The target is dephospho-CoA kinase from Zymomonas.

Target sequence: MIILGLTGSIAMGKSTVSRLFAQMKRPVFDADKVVHQLQAPNGRLLSAIGQAFPGVIDEKGVNRQKLGAQLLQKPEGFRRLEAIIHPAVVEELHLFLRKNRSHPLVIVDIPLLFEAGFTRSVDYIAVVSAPYWIQKRRAVSRPNMTESRFRGLLARQWPDRKKRQQADFIIENGRNIIALAAQVRQITGCLVGQGSR

Starting binder sequence: SVIKKLLDQLKGIGELSKEELDKIKKTAEEEKEKIEAIKDDSEEGKEKRKRQLALLDKIIMIAQPPEGEGLTSFLSMDPNQ

This is the structural model for those sequences.
């Protein structure tokens, strides 16, 4: 079983690439969905987060605004939160991999693969990339997204150039869906070893 | 300072209205523009602006989280080196 890590900076279109792999019947681990579920009502992390950050749990699970406000007050707070979340995500990933171990290729979709230290959990890394002007246009077309907010979110991620330098595959998403799907098929062929498209 | 005032306001976040959060967001965005316009290219000036901009970005994120919430928007607040 080959584990392909899929990542990319904000607004590069990683979700489209993830859907293309799913359409090819590849199992996809969605790290954002997993983290959301861990913090939702009855989520596995509510007790640990509530103990570390008193008062941030409500009827909808972890209250992000209250948690964020506490993180601003305690510089060490983010490291504490990561120490709770990271092992839980790794556990969910191991369960996913065991469940799908008969598949020749599985996709591990982690937006912050480099920044959150998940590179050791995958065999190969694919980075979804597009020209900056396309990335910016896509980002600011979203509700409640301004250019200033986009720059702030982007500043917290590795530069795209740095990600591309560490990638085994670069998936260019500055053109059309046909060109994107062809790249996904090519990568699948390389990893499965005989052009089994 | 403007940043100090915003941080103090956020201590009471559970009691803040949507209008108060929107005002906090707008004030933080305006302060970002002022800081980005500073032309101090010294290493101390660059590092100070970096720290200030990072803190303002977190304030904005808390006041109004972006659409499509997930791991990216939350963990991208990490101040780690």
């Amino acid at each position: 079983m080959i584990i392909l890590g899929l990542t990319g900076s904000i607004a590069m279109g990683k979700s489209t690439v993830s859907r293309l792999f799913a359409q090819m019947k590849r199992p996809v681990f969605d790290a954002d969905k997993v983290v959301h579920q861990l913090q939702a009502p009855n989520g596995r992390l509510l007790s640990a987060i509530g103990q570390a950050f008193p008062g941030v749990i409500d009827e909808k699970g972890v209250n992000r605004q209250k948690l964020g406000a506490q993180l601003l007050q305690k510089p060490e707070g983010f490291r504490r939160l990561e120490a709770i979340i990271h092992p839980a995500v790794v556990e969910e990933l191991h369960l996913f991999l065991r469940k799908n171990r008969s598949h020749p290729l599985v996709i591990v979709d982690i937006p912050l693969l480099f920044e959150a230290g998940f590179t050791r959990s995958v065999d190969y890394i694919a980075v979804v990339s597009a020209p900056y002007w396309i990335q910016k246009r896509r980002a600011v077309s979203r509700p409640n997204m301004t250019e200033s907010r986009f720059r702030g979110l982007l500043a917290r991620q590795w530069p795209d150039r740095k990600k591309r330098q560490q990638a085994d595959f670069i998936i260019e998403n500055g053109r059309n869906i046909i060109a994107l799907a062809a790249q996904v098929r090519q990568i699948t062929g390389c990893l499965v070893g005989q052009g089994s498209r | 300072s403007v940043i100090k005032k915003l941080l103090d306001q956020l201590k009471g976040i559970g009691e803040l209205s949507k209008e108060e959060l929107d005002k906090i967001k707008k004030t933080a965005e305006e302060e970002k523009e002022k800081i980005e316009a500073i032309k101090d290219d010294s290493e101390e000036g660059k590092e100070k602006r970096k720290r200030q901009l990072a803190l303002l970005d977190k304030i904005i994120m808390i006041a109004q989280p972006p659409e499509g919430e997930g791991l990216t928007s939350f963990l991208s607040m990490d101040p780690n080196q």

All structures and binding effects described here are computed predictions; none has been measured.

The first mutant carries P65→F, in the binder loop after helix 3, and comes out far behind the starting design in the prediction. The proline rests against target Q65, whereas with phenylalanine the binder cannot be placed reliably on the target. Proline restricts the backbone, so a plausible reading is that the loop needs this stiffness or has no room for an aromatic ring. The edit is dropped.

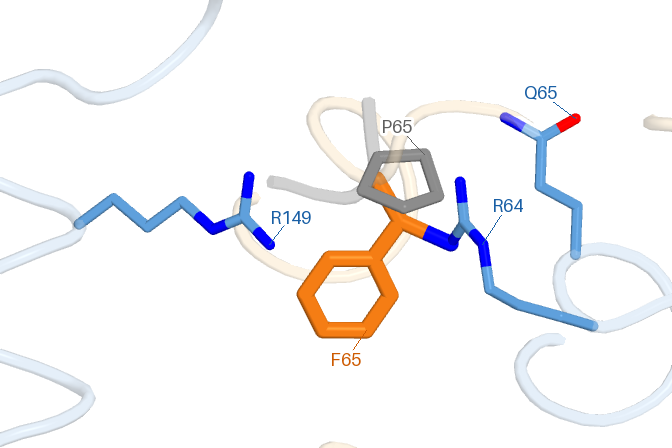
P65→F is shown with the old side chain in gray, the new one in orange, and target R64, Q65 and R149 in blue. Only one of the repeated predictions is pictured each time, with dashes for its possible hydrogen bonds; some don't hold up in repeat predictions, and the text doesn't count them.

Combining G70→H in the same loop with F74→W and S76→I in helix 4 leaves the prediction about level with the start. Binder position 70 only grazes target D32 with either residue, and position 76 stays at the fringe near target R156. Binder F74 lies against target L71, but the larger tryptophan finds no stable partner. New contacts elsewhere, including binder K58 against target F78, may offset that loss. The starting design is retained.

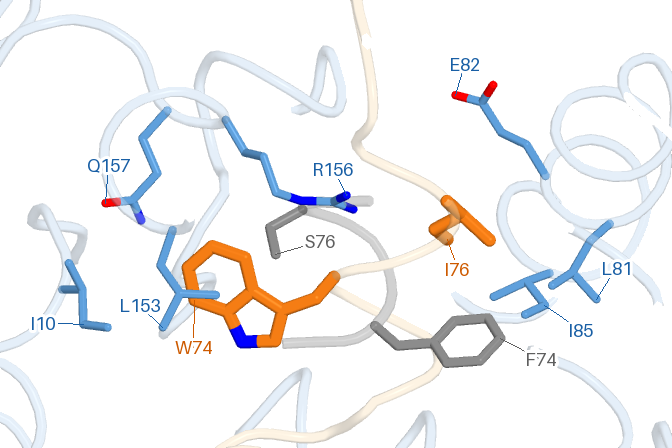
F74→W and S76→I are shown with target residues including L81, I85, L153 and R156.

With A63→L, at the end of helix 3, the binder comes out ahead in the prediction. The alanine has a backbone hydrogen bond with target Q65, which the leucine only brushes, and binder I62 loses its own bond to that residue. Elsewhere, binder L7 gains a backbone hydrogen bond with target Q73, while binder K32 and Q64 settle against target S148 and R149, respectively. The leucine's own contacts do not explain the gain. This mutant becomes the best design so far.

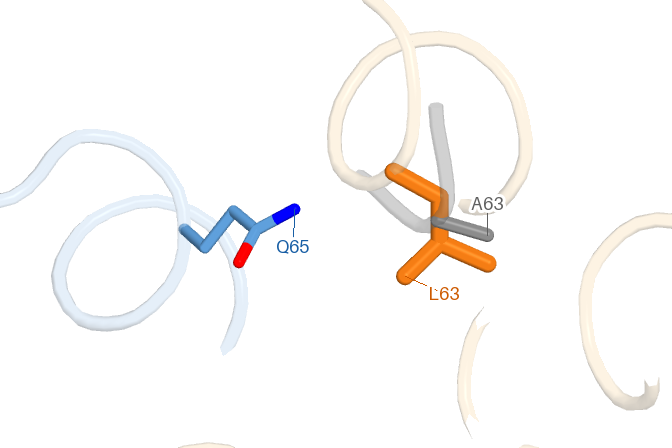
A63→L is shown beside target Q65.

The pair I62→V, in helix 3, and P79→S, in the C-terminal tail, puts the next mutant far ahead in the prediction. The smaller valine keeps isoleucine's packing against target G68 and L72, gives up target Q65, and adds a backbone hydrogen bond with target R64. Binder P79 has no lasting contact in the preceding design, whereas serine hydrogen-bonds to the backbone of target R156. Binder E69 also gains a salt bridge with that arginine. A more flexible, polar tail may reach the target more easily, but the credit cannot be divided between the edits. Both are carried forward.

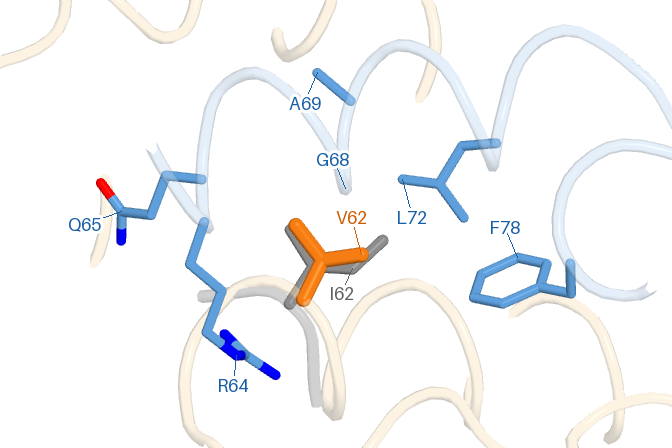
I62→V is shown among target R64, Q65, G68, A69, L72 and F78.

M61→E in helix 3, together with D78→N in helix 4, comes out behind the best design so far in the prediction. Binder M61 lies against target R156 and has a backbone hydrogen bond with target R64. Glutamate replaces these with a salt bridge to R156, but binder E69 loses its bridge to the same residue. Neutral asparagine touches target F78 and forfeits the aspartate's salt bridge with target R79. The new charge pair apparently fails to repay the losses, and neither edit is kept.

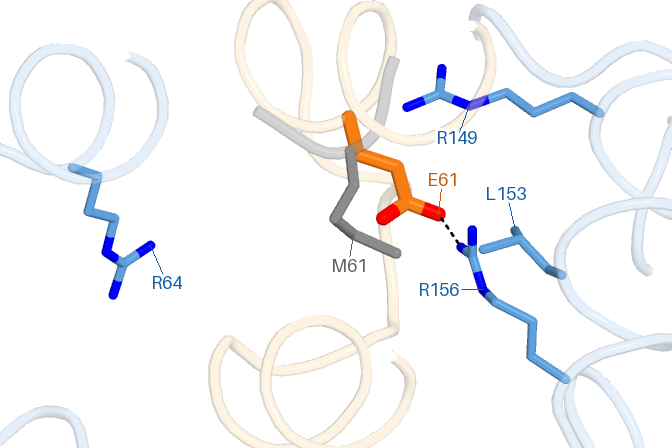
M61→E is shown with target R64, R149, L153 and R156.

The single edit L71→W, in helix 4, falls behind in the prediction. The leucine nestles among target V35, Q39, V62, R64, L67 and I85, a largely hydrophobic patch. Tryptophan adds a hydrogen bond to target Q39 but loses target V62 and I85, and the salt bridge from binder E69 to target R156 disappears. In this setting the broad ring seems to fit less well than leucine, which stays in place.

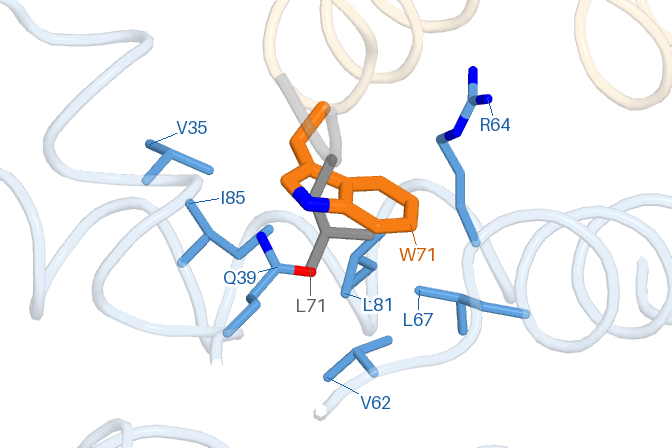
L71→W is shown against target V35, Q39, V62, R64, L67, L81 and I85.

A mutant with E33→K in helix 2, M61→L in helix 3 and F74→L in helix 4 trails the best design so far in the prediction. Binder position 33 has no persistent contact with either charge. Leucine at 61 keeps the backbone bond with target R64 but no longer lies against target R156. At 74, leucine picks up target L67 and loses the phenylalanine's contacts with target F78 and L81. The shorter reach of the leucines may be the cost, although no edit is isolated. All are discarded.

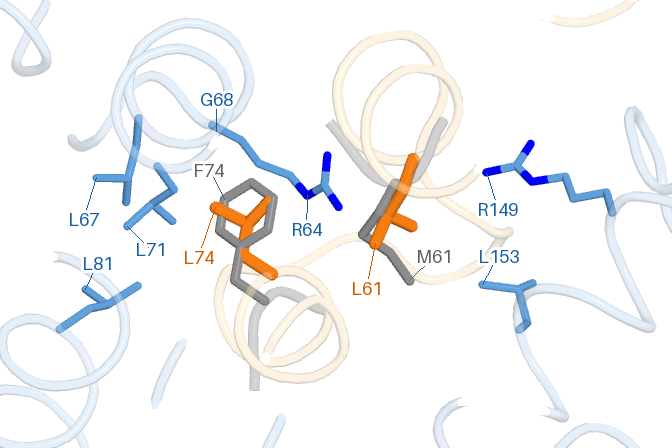
F74→L and M61→L are shown with target residues including R64, L67, G68, L71 and L81.

The next mutant combines the reversion L63→A with L71→W and D78→M, and it comes out ahead in the prediction. The binder shifts on the target, and A63 regains its backbone hydrogen bond with target Q65. Compared with leucine, binder W71 loses target I85 but keeps the rest of that patch, adding target H36 and a backbone hydrogen bond with target D32. Methionine at 78 trades the salt bridge with target R79 for packing against target G68, L71, L72 and F78, a nonpolar surface suited to its flexible side chain.

Tryptophan at 71 and alanine at 63 each fare worse than leucine when compared singly, so the benefit probably depends on the methionine or on the combination in its shifted pose. With all three edits, this is now the best design so far.

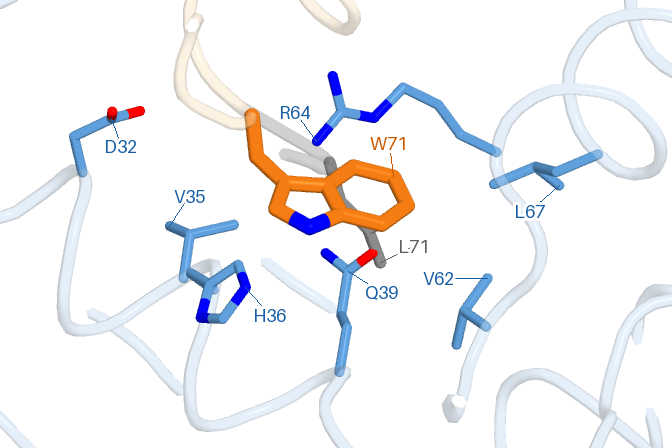
L71→W is shown with target D32, V35, H36, Q39, V62, R64 and L67.

Introducing V62→A in helix 3, F74→L in helix 4 and S79→A in the tail leaves the binder far behind in the prediction. Beforehand, binder V62 covers target Q65, G68, A69 and L72, binder F74 meets target R64, L67 and G68, and binder S79 touches target F78 and has a backbone bond with target R156. The mutant has no dependable placement from which to read new contacts. Trimming several side chains along one target surface may remove too much packing at once. These edits are set aside.

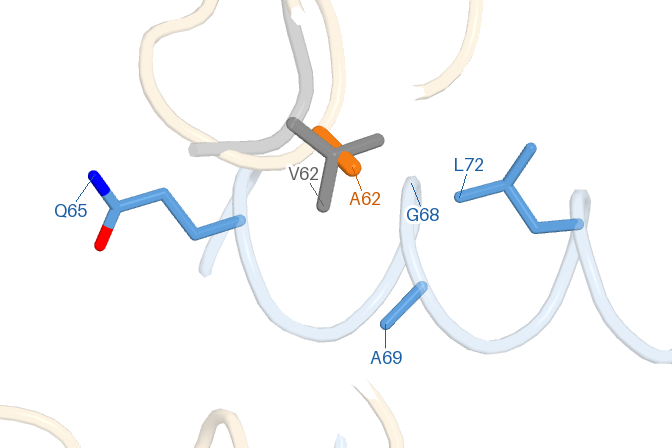
V62→A is shown facing target Q65, G68, A69 and L72.

With K11→T in helix 1 and K32→N in helix 2, the mutant comes out behind in the prediction. Threonine still touches target Q73. Asparagine keeps a hydrogen bond to target S148 but lacks the lysine's bond to its backbone. Binder L7 also loses its backbone bond with target Q73, and binder I13 leaves target Q65 and K66. The long lysines may help seat these helices in a way that a new salt bridge, from binder E15 to target K66, does not replace. Both lysines stay.

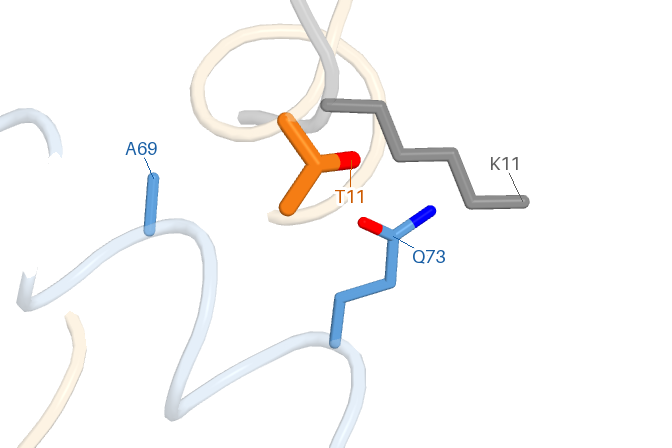
K11→T is shown near target A69 and Q73.

The loop edits E69→Q and G70→R, made alongside W71→V, leave the prediction essentially unchanged. Glutamine exchanges the salt bridge with target R142 for a backbone bond with target R64. Where glycine makes little contact, arginine forms a salt bridge with target D32, though it also approaches the positive charge of target K14. Valine retains target D32, V35, H36 and R64 but loses Q39, V62 and L67. Gains and losses may cancel, and the best design so far stands.

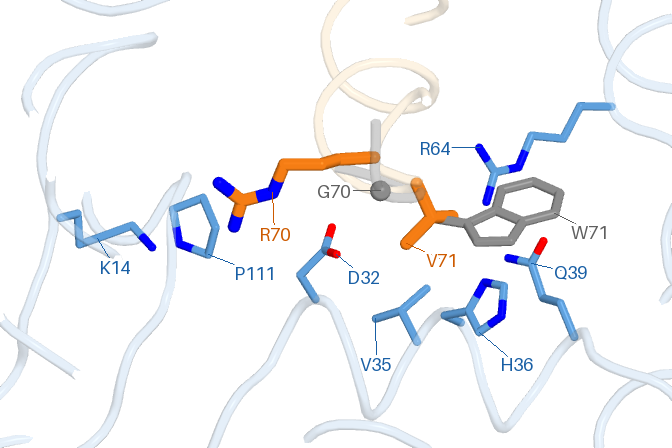
W71→V and G70→R are shown with target residues including K14, D32, V35, H36 and R64.

I60→V in helix 3 and N80→E in the tail come out about even with the best design so far in the prediction. Either residue at binder position 60 only skims target R149. Like the asparagine, glutamate rests on target P75, but its hydrogen bond moves from the backbone of P75 to that of target E76, and it adds a salt bridge with target R79. A charge pair on a mobile tail may be worth little. Neither edit is adopted.

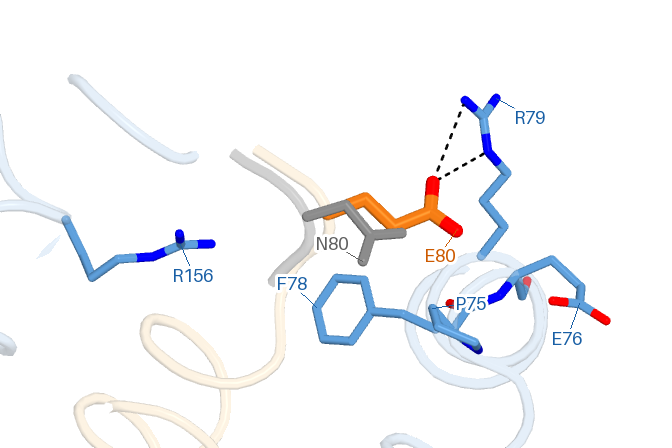
N80→E is shown with target P75, E76, F78, R79 and R156.

For L7→V in helix 1 with E69→D in the loop before helix 4, the prediction is roughly a tie. Valine preserves the packing against target L72 and the backbone bond with target Q73. Aspartate preserves the salt bridge with target R142 and adds a backbone bond with target R64. Each edit shortens a side chain while keeping its chemistry, which probably explains the tolerance. The best design so far is unchanged.

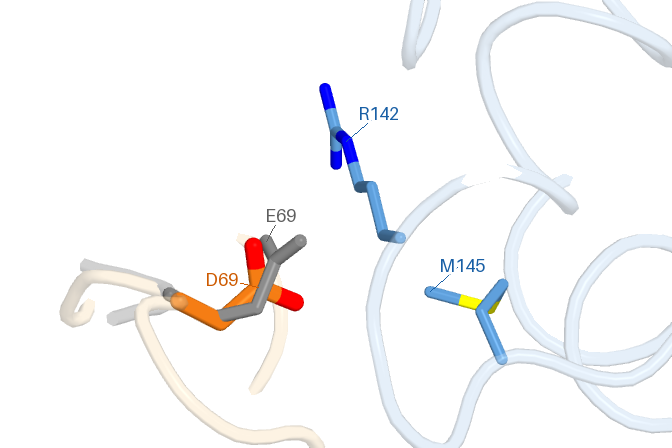
E69→D is shown beside target R142 and M145.

Pairing W71→L with T72→K in helix 4 puts the mutant behind in the prediction. Leucine loses target H36 and L67 and the backbone bond with target D32. Binder T72 has both side-chain and backbone hydrogen bonds with target D32 and sits against target P111 and L112. Lysine merely touches target V35, forming no salt bridge with D32 despite its opposite charge. Since leucine serves well at 71 in earlier designs, losing the threonine is a plausible cause, though it is not tested alone. The pair is not kept.

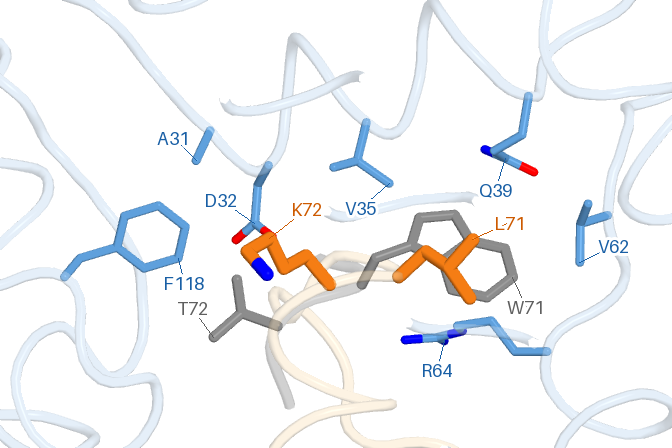
W71→L and T72→K are shown with target residues including D32, V35, Q39, V62 and R64.

On its own, the loop edit E69→L comes out about level in the prediction. The salt bridge with target R142 gives way to a backbone hydrogen bond with target R64, and some contacts lapse elsewhere, including binder F74 against target G68. Together with the glutamine and aspartate mutants, this suggests that a negative charge at binder position 69 is dispensable. The glutamate is retained.

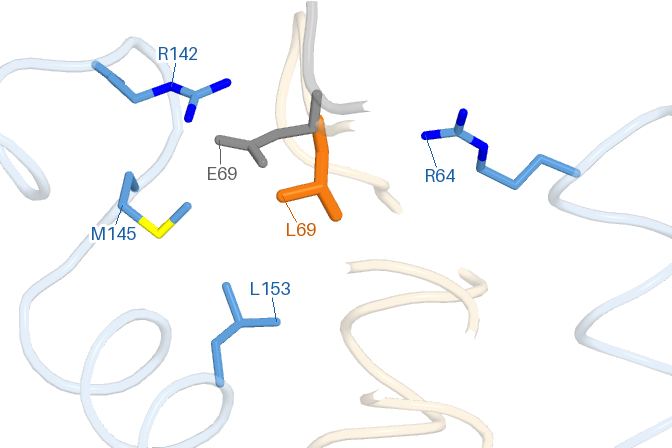
E69→L is shown with target R64, R142, M145 and L153.

The best design overall is the eighth mutant, which differs from the start by I62→V, L71→W, D78→M and P79→S. It comes out far ahead of the start in the prediction, with a confidently modelled interface.

Final binder sequence: SVIKKLLDQLKGIGELSKEELDKIKKTAEEEKEKIEAIKDDSEEGKEKRKRQLALLDKIIMVAQPPEGEGWTSFLSMMSNQ

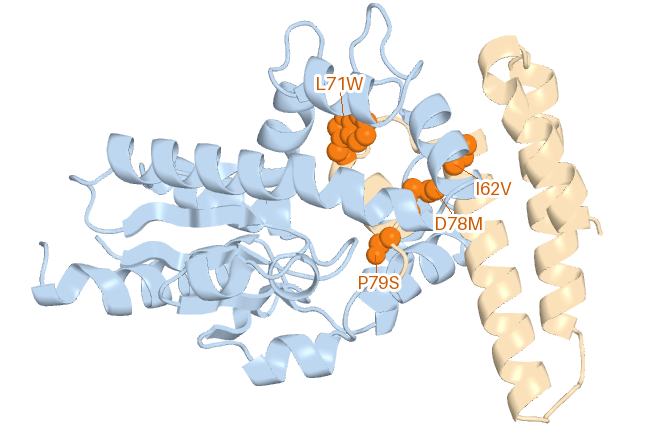
The whole final complex is shown with the target in pale blue, the binder in pale orange, and side chains that differ from the start as orange spheres.

The predictions favor a binder that covers the target surface from R64 to F78 with nonpolar side chains: compact valine at binder position 62, phenylalanine at 74 and flexible methionine at 78. Binder position 71 suits a hydrophobic residue facing target V35 and its neighbors, with the preferred size depending on the accompanying edits. Small polar residues are favored at 72, where threonine bonds to target D32, and at 79, where serine reaches target R156. Proline at 65 appears to support the loop, and the long lysines at 11 and 32 extend the interface to target Q73 and S148. Most of these preferences rest on grouped edits and hold most safely as a set.

The predictions disfavor phenylalanine at binder position 65, trimming 62, 74 and 79 together, and shortening both lysines. Mutants with lysine at 72 or a replacement for M61 also fall behind, though always with other edits present. Binder positions 7, 60, 69, 70 and 80 tolerate the substitutions tried, and mutants that add a salt bridge from 61, 70 or 80 show no gain in predicted binding. Close nonpolar packing and well-placed hydrogen bonds therefore appear to matter more to this target than extra charge pairs.